# Substitutions in a minibinder against the TNT 1-94 Pol polyprotein

The target is a sequence from the retrovirus-related Pol polyprotein of transposon TNT 1-94.

Target sequence: MEPTRGISNLILKMATTKSKMQQFNGKGDFKIWRQWMRVILVQQKVAQVLQGEKNLPSTISEKEKTEMLETAYNTMILYLSDNVLRKCNKEISAASLWLKLDNLYMTKSLTDQIYLKVKLFGFKMQ

Starting binder sequence: SDRFDRLLDILEYVFFRAMEGFEQNPNPEGESTAMEYFPEMLMILLDASQAGEVTDEQEARFEELYDELIAFWNSLQ

Co-folded model of the target and the binder:
């Protein structure tokens, strides 16, 4: 009996909070959406595909690799709005979709994140 | 498991108390900053759950994130 039953339930409760895991429409905080998406994909045991099919262990069957790739891809598109999907419509793998989203949206988030970390470090250094 | 359950309870409590607080006193920038902590804390526990134990390093990192979050939260009051 795995003690992890509680964490799966908590992840679901936290991710379904309205302000945290909605479809990303290109205007919200991409870094936060990305972090929650990664948590979901790790829970589904498919996060490895984000680094490319070539990086999956050779012990995984081709059928299982296909299922993992489809699950990761399908999970991501469920949480992307139509306008974001149109910008990513040529991406046919989970890894390429993930990279495309980073290229489109991460640069602006990173600048904002650096600014906020400077403010946070000020509190921490006390 | 005892360590795991304690950290899980802390995470659940802090998350929903923070959500309640921002609902009562909206602060979009503060909320965005606070929300960066929770996926990272969850990932620590998710990794620990899959490994079957919480290491001393994982607990220390979780507690560091907790302390930073609490300090940030207090700065908003």

All structures and effects on binding described here are computed predictions, not measurements.

## 1. Ser32 to Asn, Leu45 to Ile, Phe72 to Leu

Changing binder Ser32 to Asn, Leu45 to Ile and Phe72 to Leu gives a predicted loss against the starting design, which remains the reference. Asn32 rests on target Ile32 but gives up serine's hydrogen bond to target Asp29. Ile45 sits more fully against target Ile7, while Leu72 drops the contact with target Leu120. The new packing apparently fails to repay what is lost.

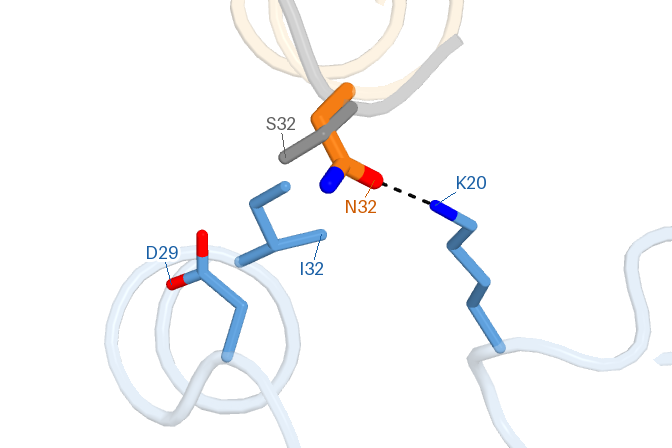
Binder Ser32 to Asn, with the old side chain gray, the new one orange, and target Lys20, Asp29 and Ile32 blue. Each close-up shows one of several predicted models, with close polar atoms joined by dashes; the description keeps to bonds found in a majority of the models.

## 2. Phe15 to Leu, Leu46 to Ile

A large predicted loss follows from Phe15 to Leu with Leu46 to Ile. In the reference, binder Phe15 lies against target Met14, Thr17, Lys20 and Trp36, and binder Leu46 against target Ile7, Ile11, Val42 and Gln43. The candidate cannot be placed reliably. Both substitutions stay hydrophobic, so size or shape probably matters at one site or both.

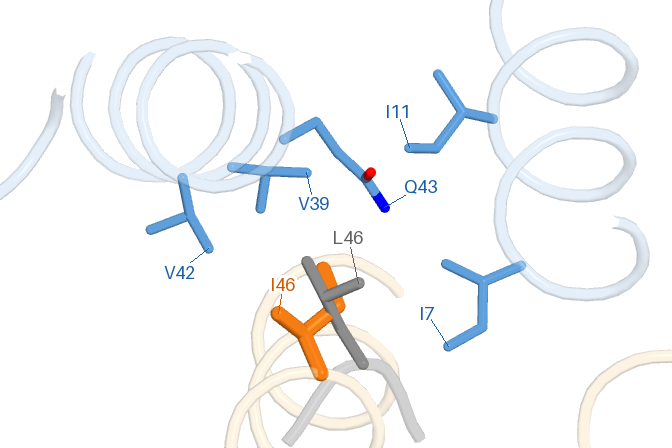
Binder Leu46 to Ile among target Ile7, Ile11, Val39, Val42 and Gln43.

## 3. Pro39 to Leu, Met43 to Leu, Asp47 to Glu

Pro39 to Leu, Met43 to Leu and Asp47 to Glu, all in the binder's second helix, bring a predicted gain and enter the reference. Leu39 keeps proline's target partners, Ile32, Gln35 and Trp36. Leu43 holds target Arg38 and Val39 but releases Val42, and Glu47 only grazes the surface.

Nearby, binder Glu40 gains a hydrogen bond to target Gln35 and a salt bridge to Arg38, and binder Gln50 bonds to the backbone of target Val42, although binder Glu31 loses its links to target Ser19 and Lys20. Removing a proline may let the helix seat better, but the three effects cannot be separated.

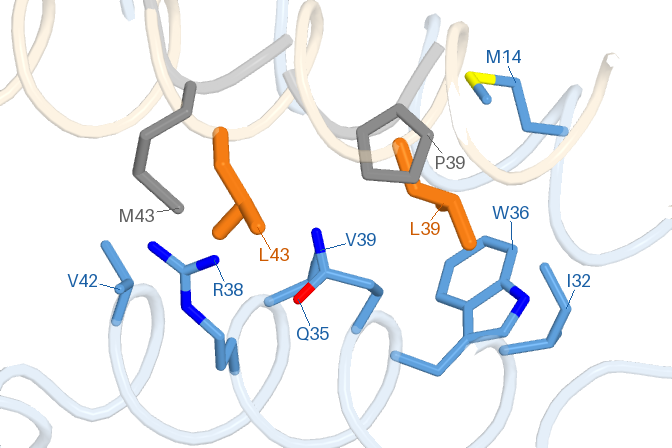
Binder Pro39 to Leu and Met43 to Leu, facing target Ile32, Gln35, Trp36, Arg38 and Val39.

## 4. Glu68 to Tyr, Phe72 to Ser

In the third helix, Glu68 to Tyr with Phe72 to Ser produces a predicted loss. Neither position has a steady target contact in the reference. Tyr68 now meets target Ile11 and Met14, bonding to the Ile11 backbone, but the binder shifts and its Phe4 and Leu8 leave target Ile7. The new contacts seem to come at the first helix's expense.

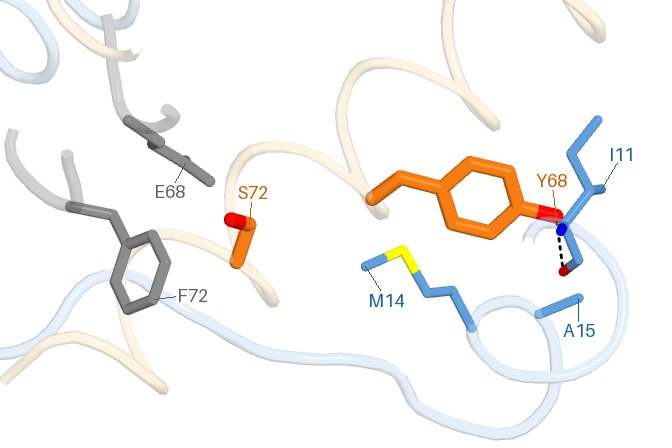
Binder Glu68 to Tyr and Phe72 to Ser near target Ile11, Met14 and Ala15, with the old binder laid onto the new pose.

## 5. Leu46 to Glu, Glu68 to Gln

Pairing Leu46 to Glu with Glu68 to Gln causes a large predicted loss, with no dependable binding arrangement. Binder Leu46 normally sits among target Ile7, Ile11, Val39, Val42 and Gln43, whereas binder Glu68 has no steady partner. The cost of burying a charge in that mostly nonpolar patch is the likelier cause.

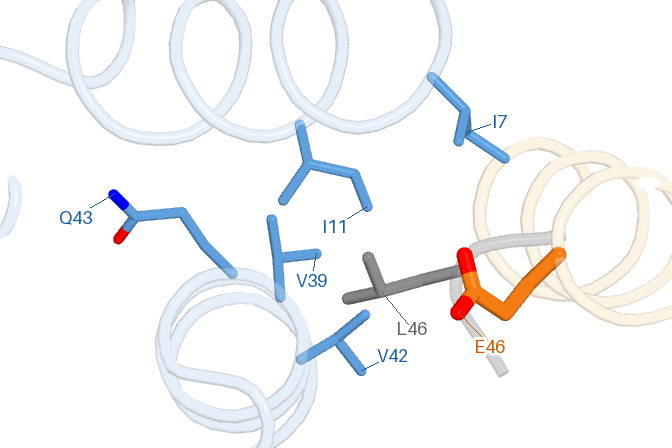
Binder Leu46 to Glu beside target Ile7, Ile11, Val39, Val42 and Gln43.

## 6. Phe15 to Leu, Glu36 to Arg, Gln50 to Leu

This candidate combines Phe15 to Leu, Glu36 to Arg and Gln50 to Leu, and the predicted loss is large. Arginine might be expected to suit nearby target Asp29, but the complex is too uncertain to tell. The other substitutions remove the ring lying on target Met14 and Thr17 and the amide bonded to the target Val42 backbone, and either could outweigh a better charge match.

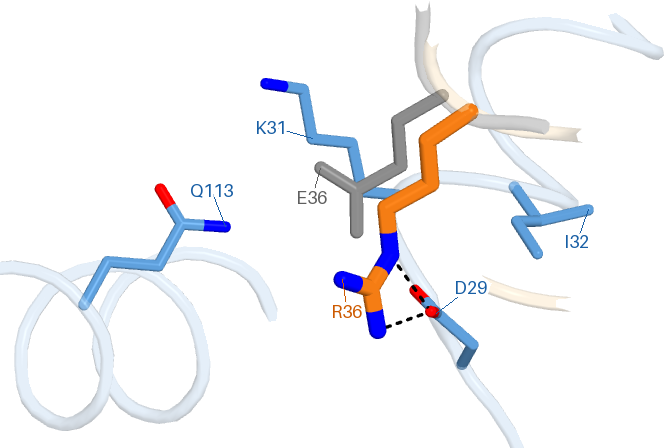
Binder Glu36 to Arg near target Asp29, Lys31 and Ile32.

## 7. Leu39 to Gln, Ala71 to Val

Leu39 to Gln with Ala71 to Val yields a large predicted loss. Gln39 still touches target Gln35 and Trp36 and bonds to the target Ile32 backbone, while Val71 stays off the interface. However, binder Glu40 and Leu43 lose their salt bridge and packing with target Arg38. A polar residue at position 39 may unsettle this stretch despite its added hydrogen bond.

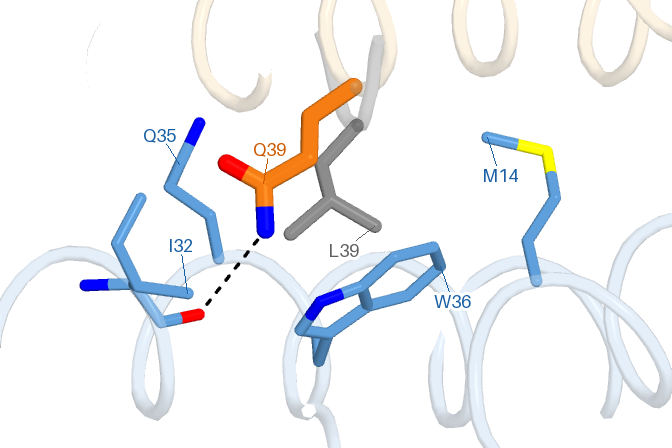
Binder Leu39 to Gln among target Met14, Ile32, Gln35 and Trp36.

## 8. Leu46 to Glu, Ser49 to Ala

With Leu46 to Glu and Ser49 to Ala, the result is a large predicted loss, and no trustworthy placement emerges. Binder Ser49 only brushes target Pro3, Thr4 and Ile7 in the reference. Glu46 is shared with candidate 5, which strengthens the inference that its hydrophobic surroundings reject a carboxylate.

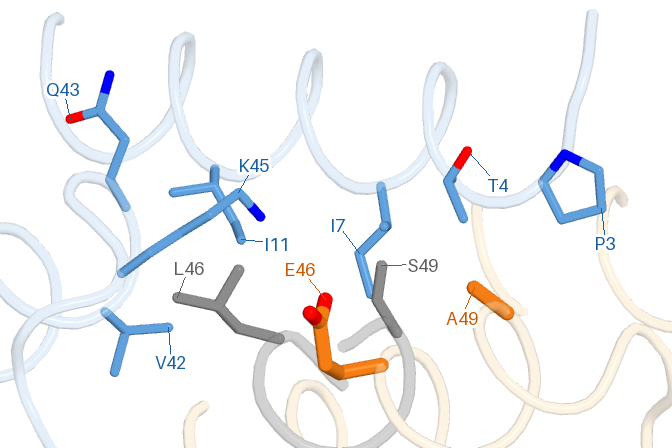
Binder Leu46 to Glu and Ser49 to Ala, with target Pro3, Thr4, Ile7, Ile11 and Val42.

## 9. Leu43 to Ser

Leu43 to Ser alone is enough for a large predicted loss. Leucine covers target Arg38 and Val39, and without it the binder finds no convincing position. Small, polar serine presumably cannot supply the nonpolar surface that suits valine and the hydrocarbon stem of arginine.

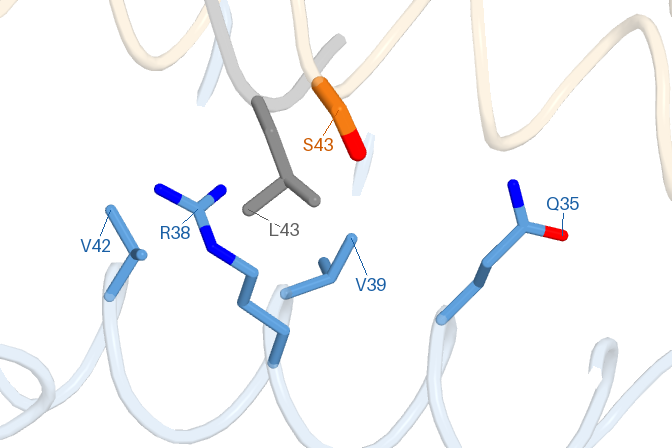
Binder Leu43 to Ser opposite target Gln35, Arg38, Val39 and Val42.

## 10. Leu39 to Phe, Ser49 to Glu

A predicted loss accompanies Leu39 to Phe and Ser49 to Glu. Phe39 keeps leucine's partners and adds target Val39, while Glu49 forms a salt bridge with target Arg5 and leans on Ile7. These contacts look favorable and do not explain the outcome. Candidate 3 remains the reference.

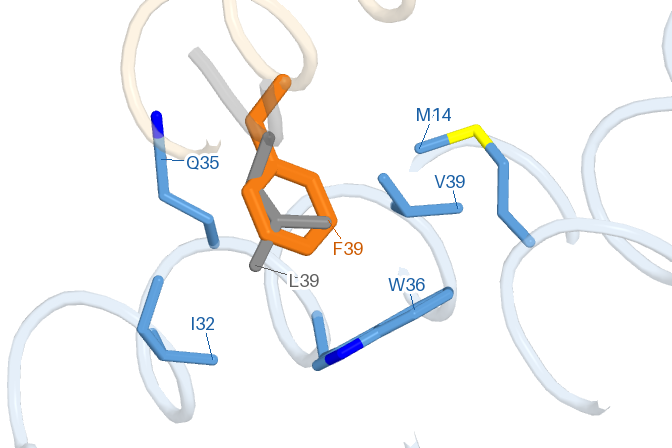
Binder Leu39 to Phe among target Met14, Ile32, Gln35, Trp36 and Val39.

## 11. Phe16 to Asp, Glu68 to Leu

Phe16 to Asp and Glu68 to Leu deliver a predicted gain, making this candidate the reference. On the first helix, Asp16 replaces ring packing against target Lys13 with a salt bridge, while Leu68 only skims target Val118. Binder Phe15 also picks up target Lys13, and binder Leu39 reaches target Met14. Charge pairing is a plausible explanation, though Asp16 is not tested alone.

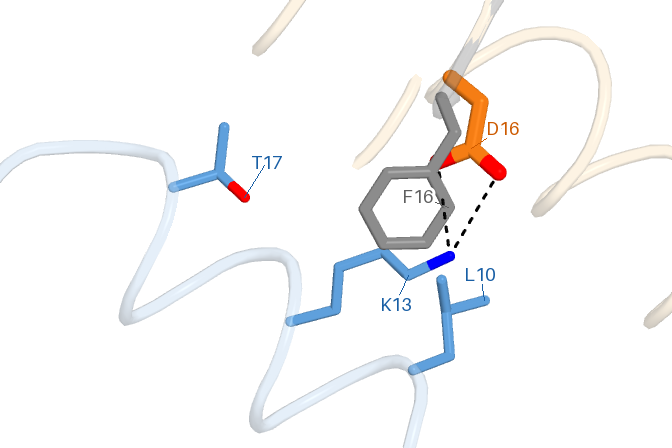
Binder Phe16 to Asp beside target Leu10, Lys13 and Thr17.

## 12. Phe15 to Leu, Glu40 to Gln, Leu42 to Tyr

Together, Phe15 to Leu, Glu40 to Gln and Leu42 to Tyr incur a large predicted loss and leave the binding geometry unresolved. Each could contribute. Position 15 loses its ring, neutral Gln40 cannot form a salt bridge with target Arg38, and tyrosine may be too bulky for leucine's place among target Ile7, Ile11, Met14 and Val39.

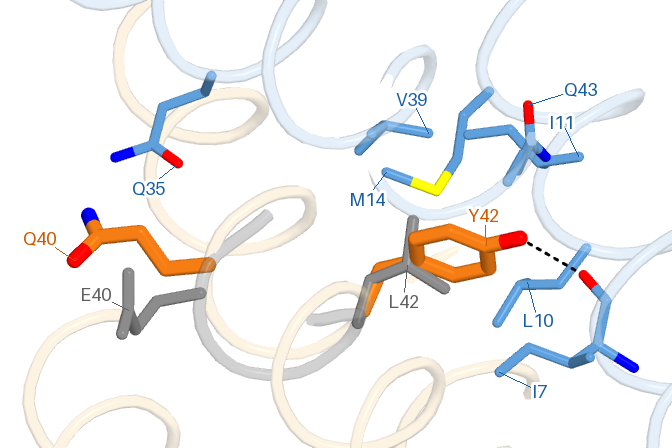
Binder Leu42 to Tyr and Glu40 to Gln, with target Ile7, Ile11, Met14, Gln35 and Val39.

## 13. Glu36 to Leu

The single substitution Glu36 to Leu gives a predicted gain and is carried forward. Glutamate forms a salt bridge with target Lys31 but also lies near the like charge of target Asp29. Leucine keeps the packing against target Lys31 and Ile32 without that repulsion. This apparently outweighs losing both the bridge and binder Ser32's hydrogen bond to target Asp29.

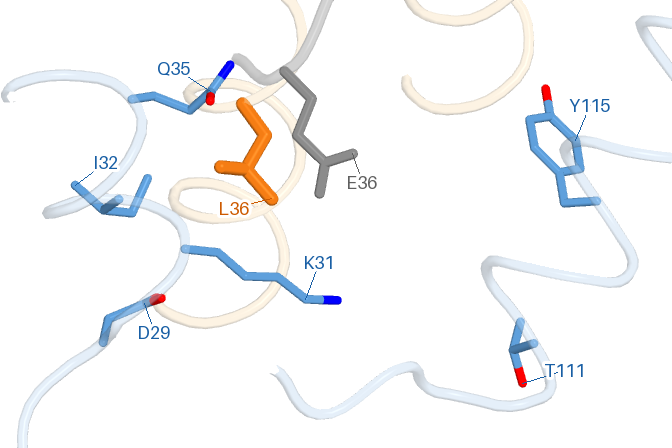
Binder Glu36 to Leu near target Asp29, Lys31, Ile32 and Gln35.

## 14. Tyr37 to Met, Leu45 to Tyr

Changing Tyr37 to Met and Leu45 to Tyr leads to a large predicted loss. Met37 gives up a faint contact with target Tyr115, while Tyr45 lies on target Ile7 and bonds to the Pro3 backbone. The binder moves, pulling its Phe4 off target Ile7 and its Leu8 and Leu11 off target Leu10. As in candidate 4, a new tyrosine seems to displace established packing.

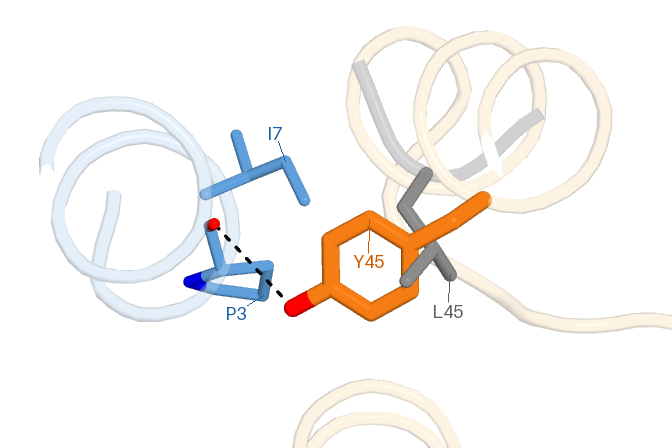
Binder Leu45 to Tyr beside target Pro3 and Ile7.

## 15. Leu68 to Glu, Ala71 to Trp

Leu68 to Glu with Ala71 to Trp registers a predicted gain and becomes the reference. Restoring Glu68 removes packing against target Tyr115, and Trp71 has no steady target partner, so the contacts leave the gain unexplained. Leu68, introduced in candidate 11, is evidently dispensable in this setting.

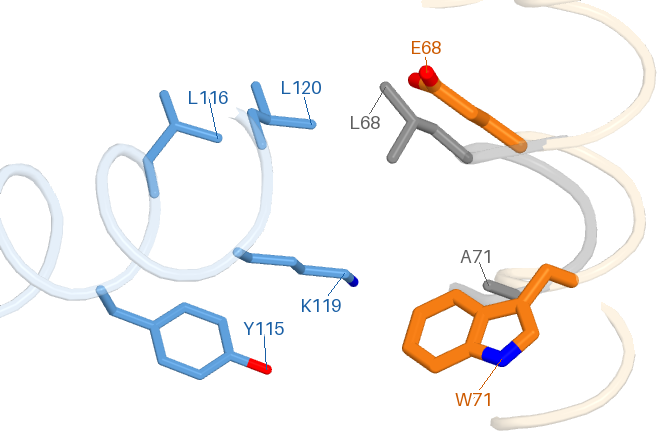
Binder Leu68 to Glu and Ala71 to Trp, with target Tyr115, Leu116, Lys119 and Leu120.

## 16. Ser32 to His, Glu40 to Met

For Ser32 to His with Glu40 to Met, the predicted loss is large, and the complex is not modelled reliably. Binder Ser32 is marginal in the reference, but Glu40 bonds to target Gln35 and pairs with Arg38. Removing that carboxylate, as candidate 12 also does, is the likelier problem, although histidine may contribute.

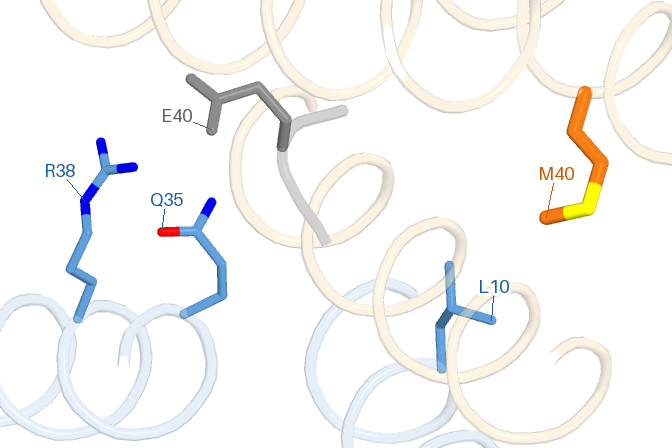
Binder Glu40 to Met near target Gln35 and Arg38, with the candidate laid onto the reference pose.

## 17. Phe15 to Tyr

Phe15 to Tyr leaves predicted binding essentially unchanged, and the reference keeps phenylalanine. The ring still covers target Lys13 and Met14, and a hydrogen bond to target Thr17 appears. Meanwhile binder Met19 leaves target Thr17 and binder Met35 leaves target Lys18, perhaps cancelling the benefit.

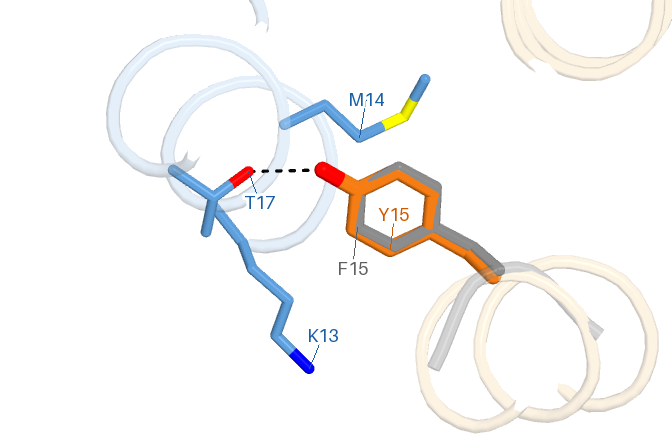
Binder Phe15 to Tyr against target Lys13, Met14 and Thr17.

## 18. Ala34 to Val, Leu43 to Met

Ala34 to Val and Leu43 to Met result in a large predicted loss. Met43 keeps target Arg38 and Val39 and adds Val42, Val34 has no steady target contact, and binder Met35 loses target Lys18. These small changes hardly account for the size of the loss. Methionine's flexibility or valine's weaker helix preference could play a part.

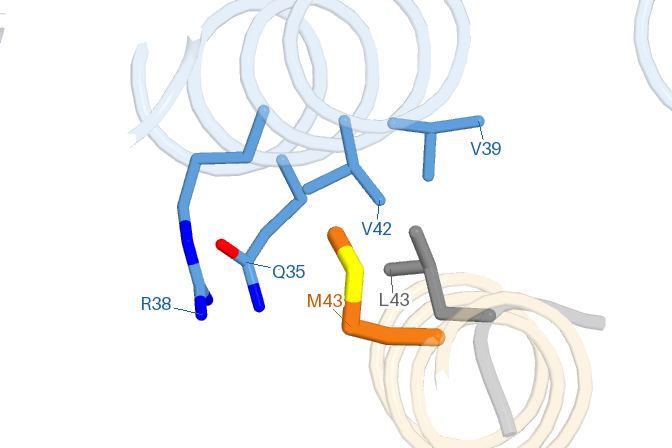
Binder Leu43 to Met opposite target Gln35, Arg38, Val39 and Val42.

## The final design and what the target wants

Candidate 15 is the best overall, a large predicted gain over the start. It carries Phe16 to Asp, Glu36 to Leu, Pro39 to Leu, Met43 to Leu, Asp47 to Glu and Ala71 to Trp.

Final binder sequence: SDRFDRLLDILEYVFDRAMEGFEQNPNPEGESTAMLYFLEMLLILLEASQAGEVTDEQEARFEELYDELIWFWNSLQ

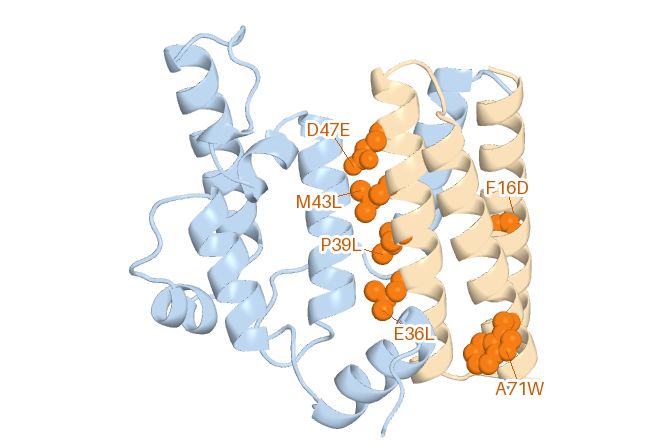
The final complex, with the target pale blue, the binder pale orange and side chains that differ from the start as orange spheres.

The predictions favor a stripe of leucines at binder positions 36, 39, 42, 43 and 46, covering target Ile7, Ile11, Met14, Ile32, Trp36, Val39 and Val42. Single substitutions support Leu36 and Leu43, while evidence for the others comes from combinations. On the first helix, binder Phe4, Leu8 and Leu11 extend this nonpolar face over target Ile7 and Leu10. Position 15 appears to want an aromatic ring, either Phe or Tyr.

Around that core, the favored designs pair binder Glu12 and Asp16 with target Lys13, binder Glu31 with target Lys18, and binder Glu40 with target Gln35 and Arg38. Binder Gln50 adds a hydrogen bond to the target Val42 backbone.

The predictions argue against polar residues at binder positions 39, 43 and 46, an acid at 36 beside target Asp29, and bulky additions that pull the first helix from its contacts. Several candidates add hydrogen bonds or salt bridges and still show a predicted loss, so a new contact is best judged by whether the existing hydrophobic fit survives it.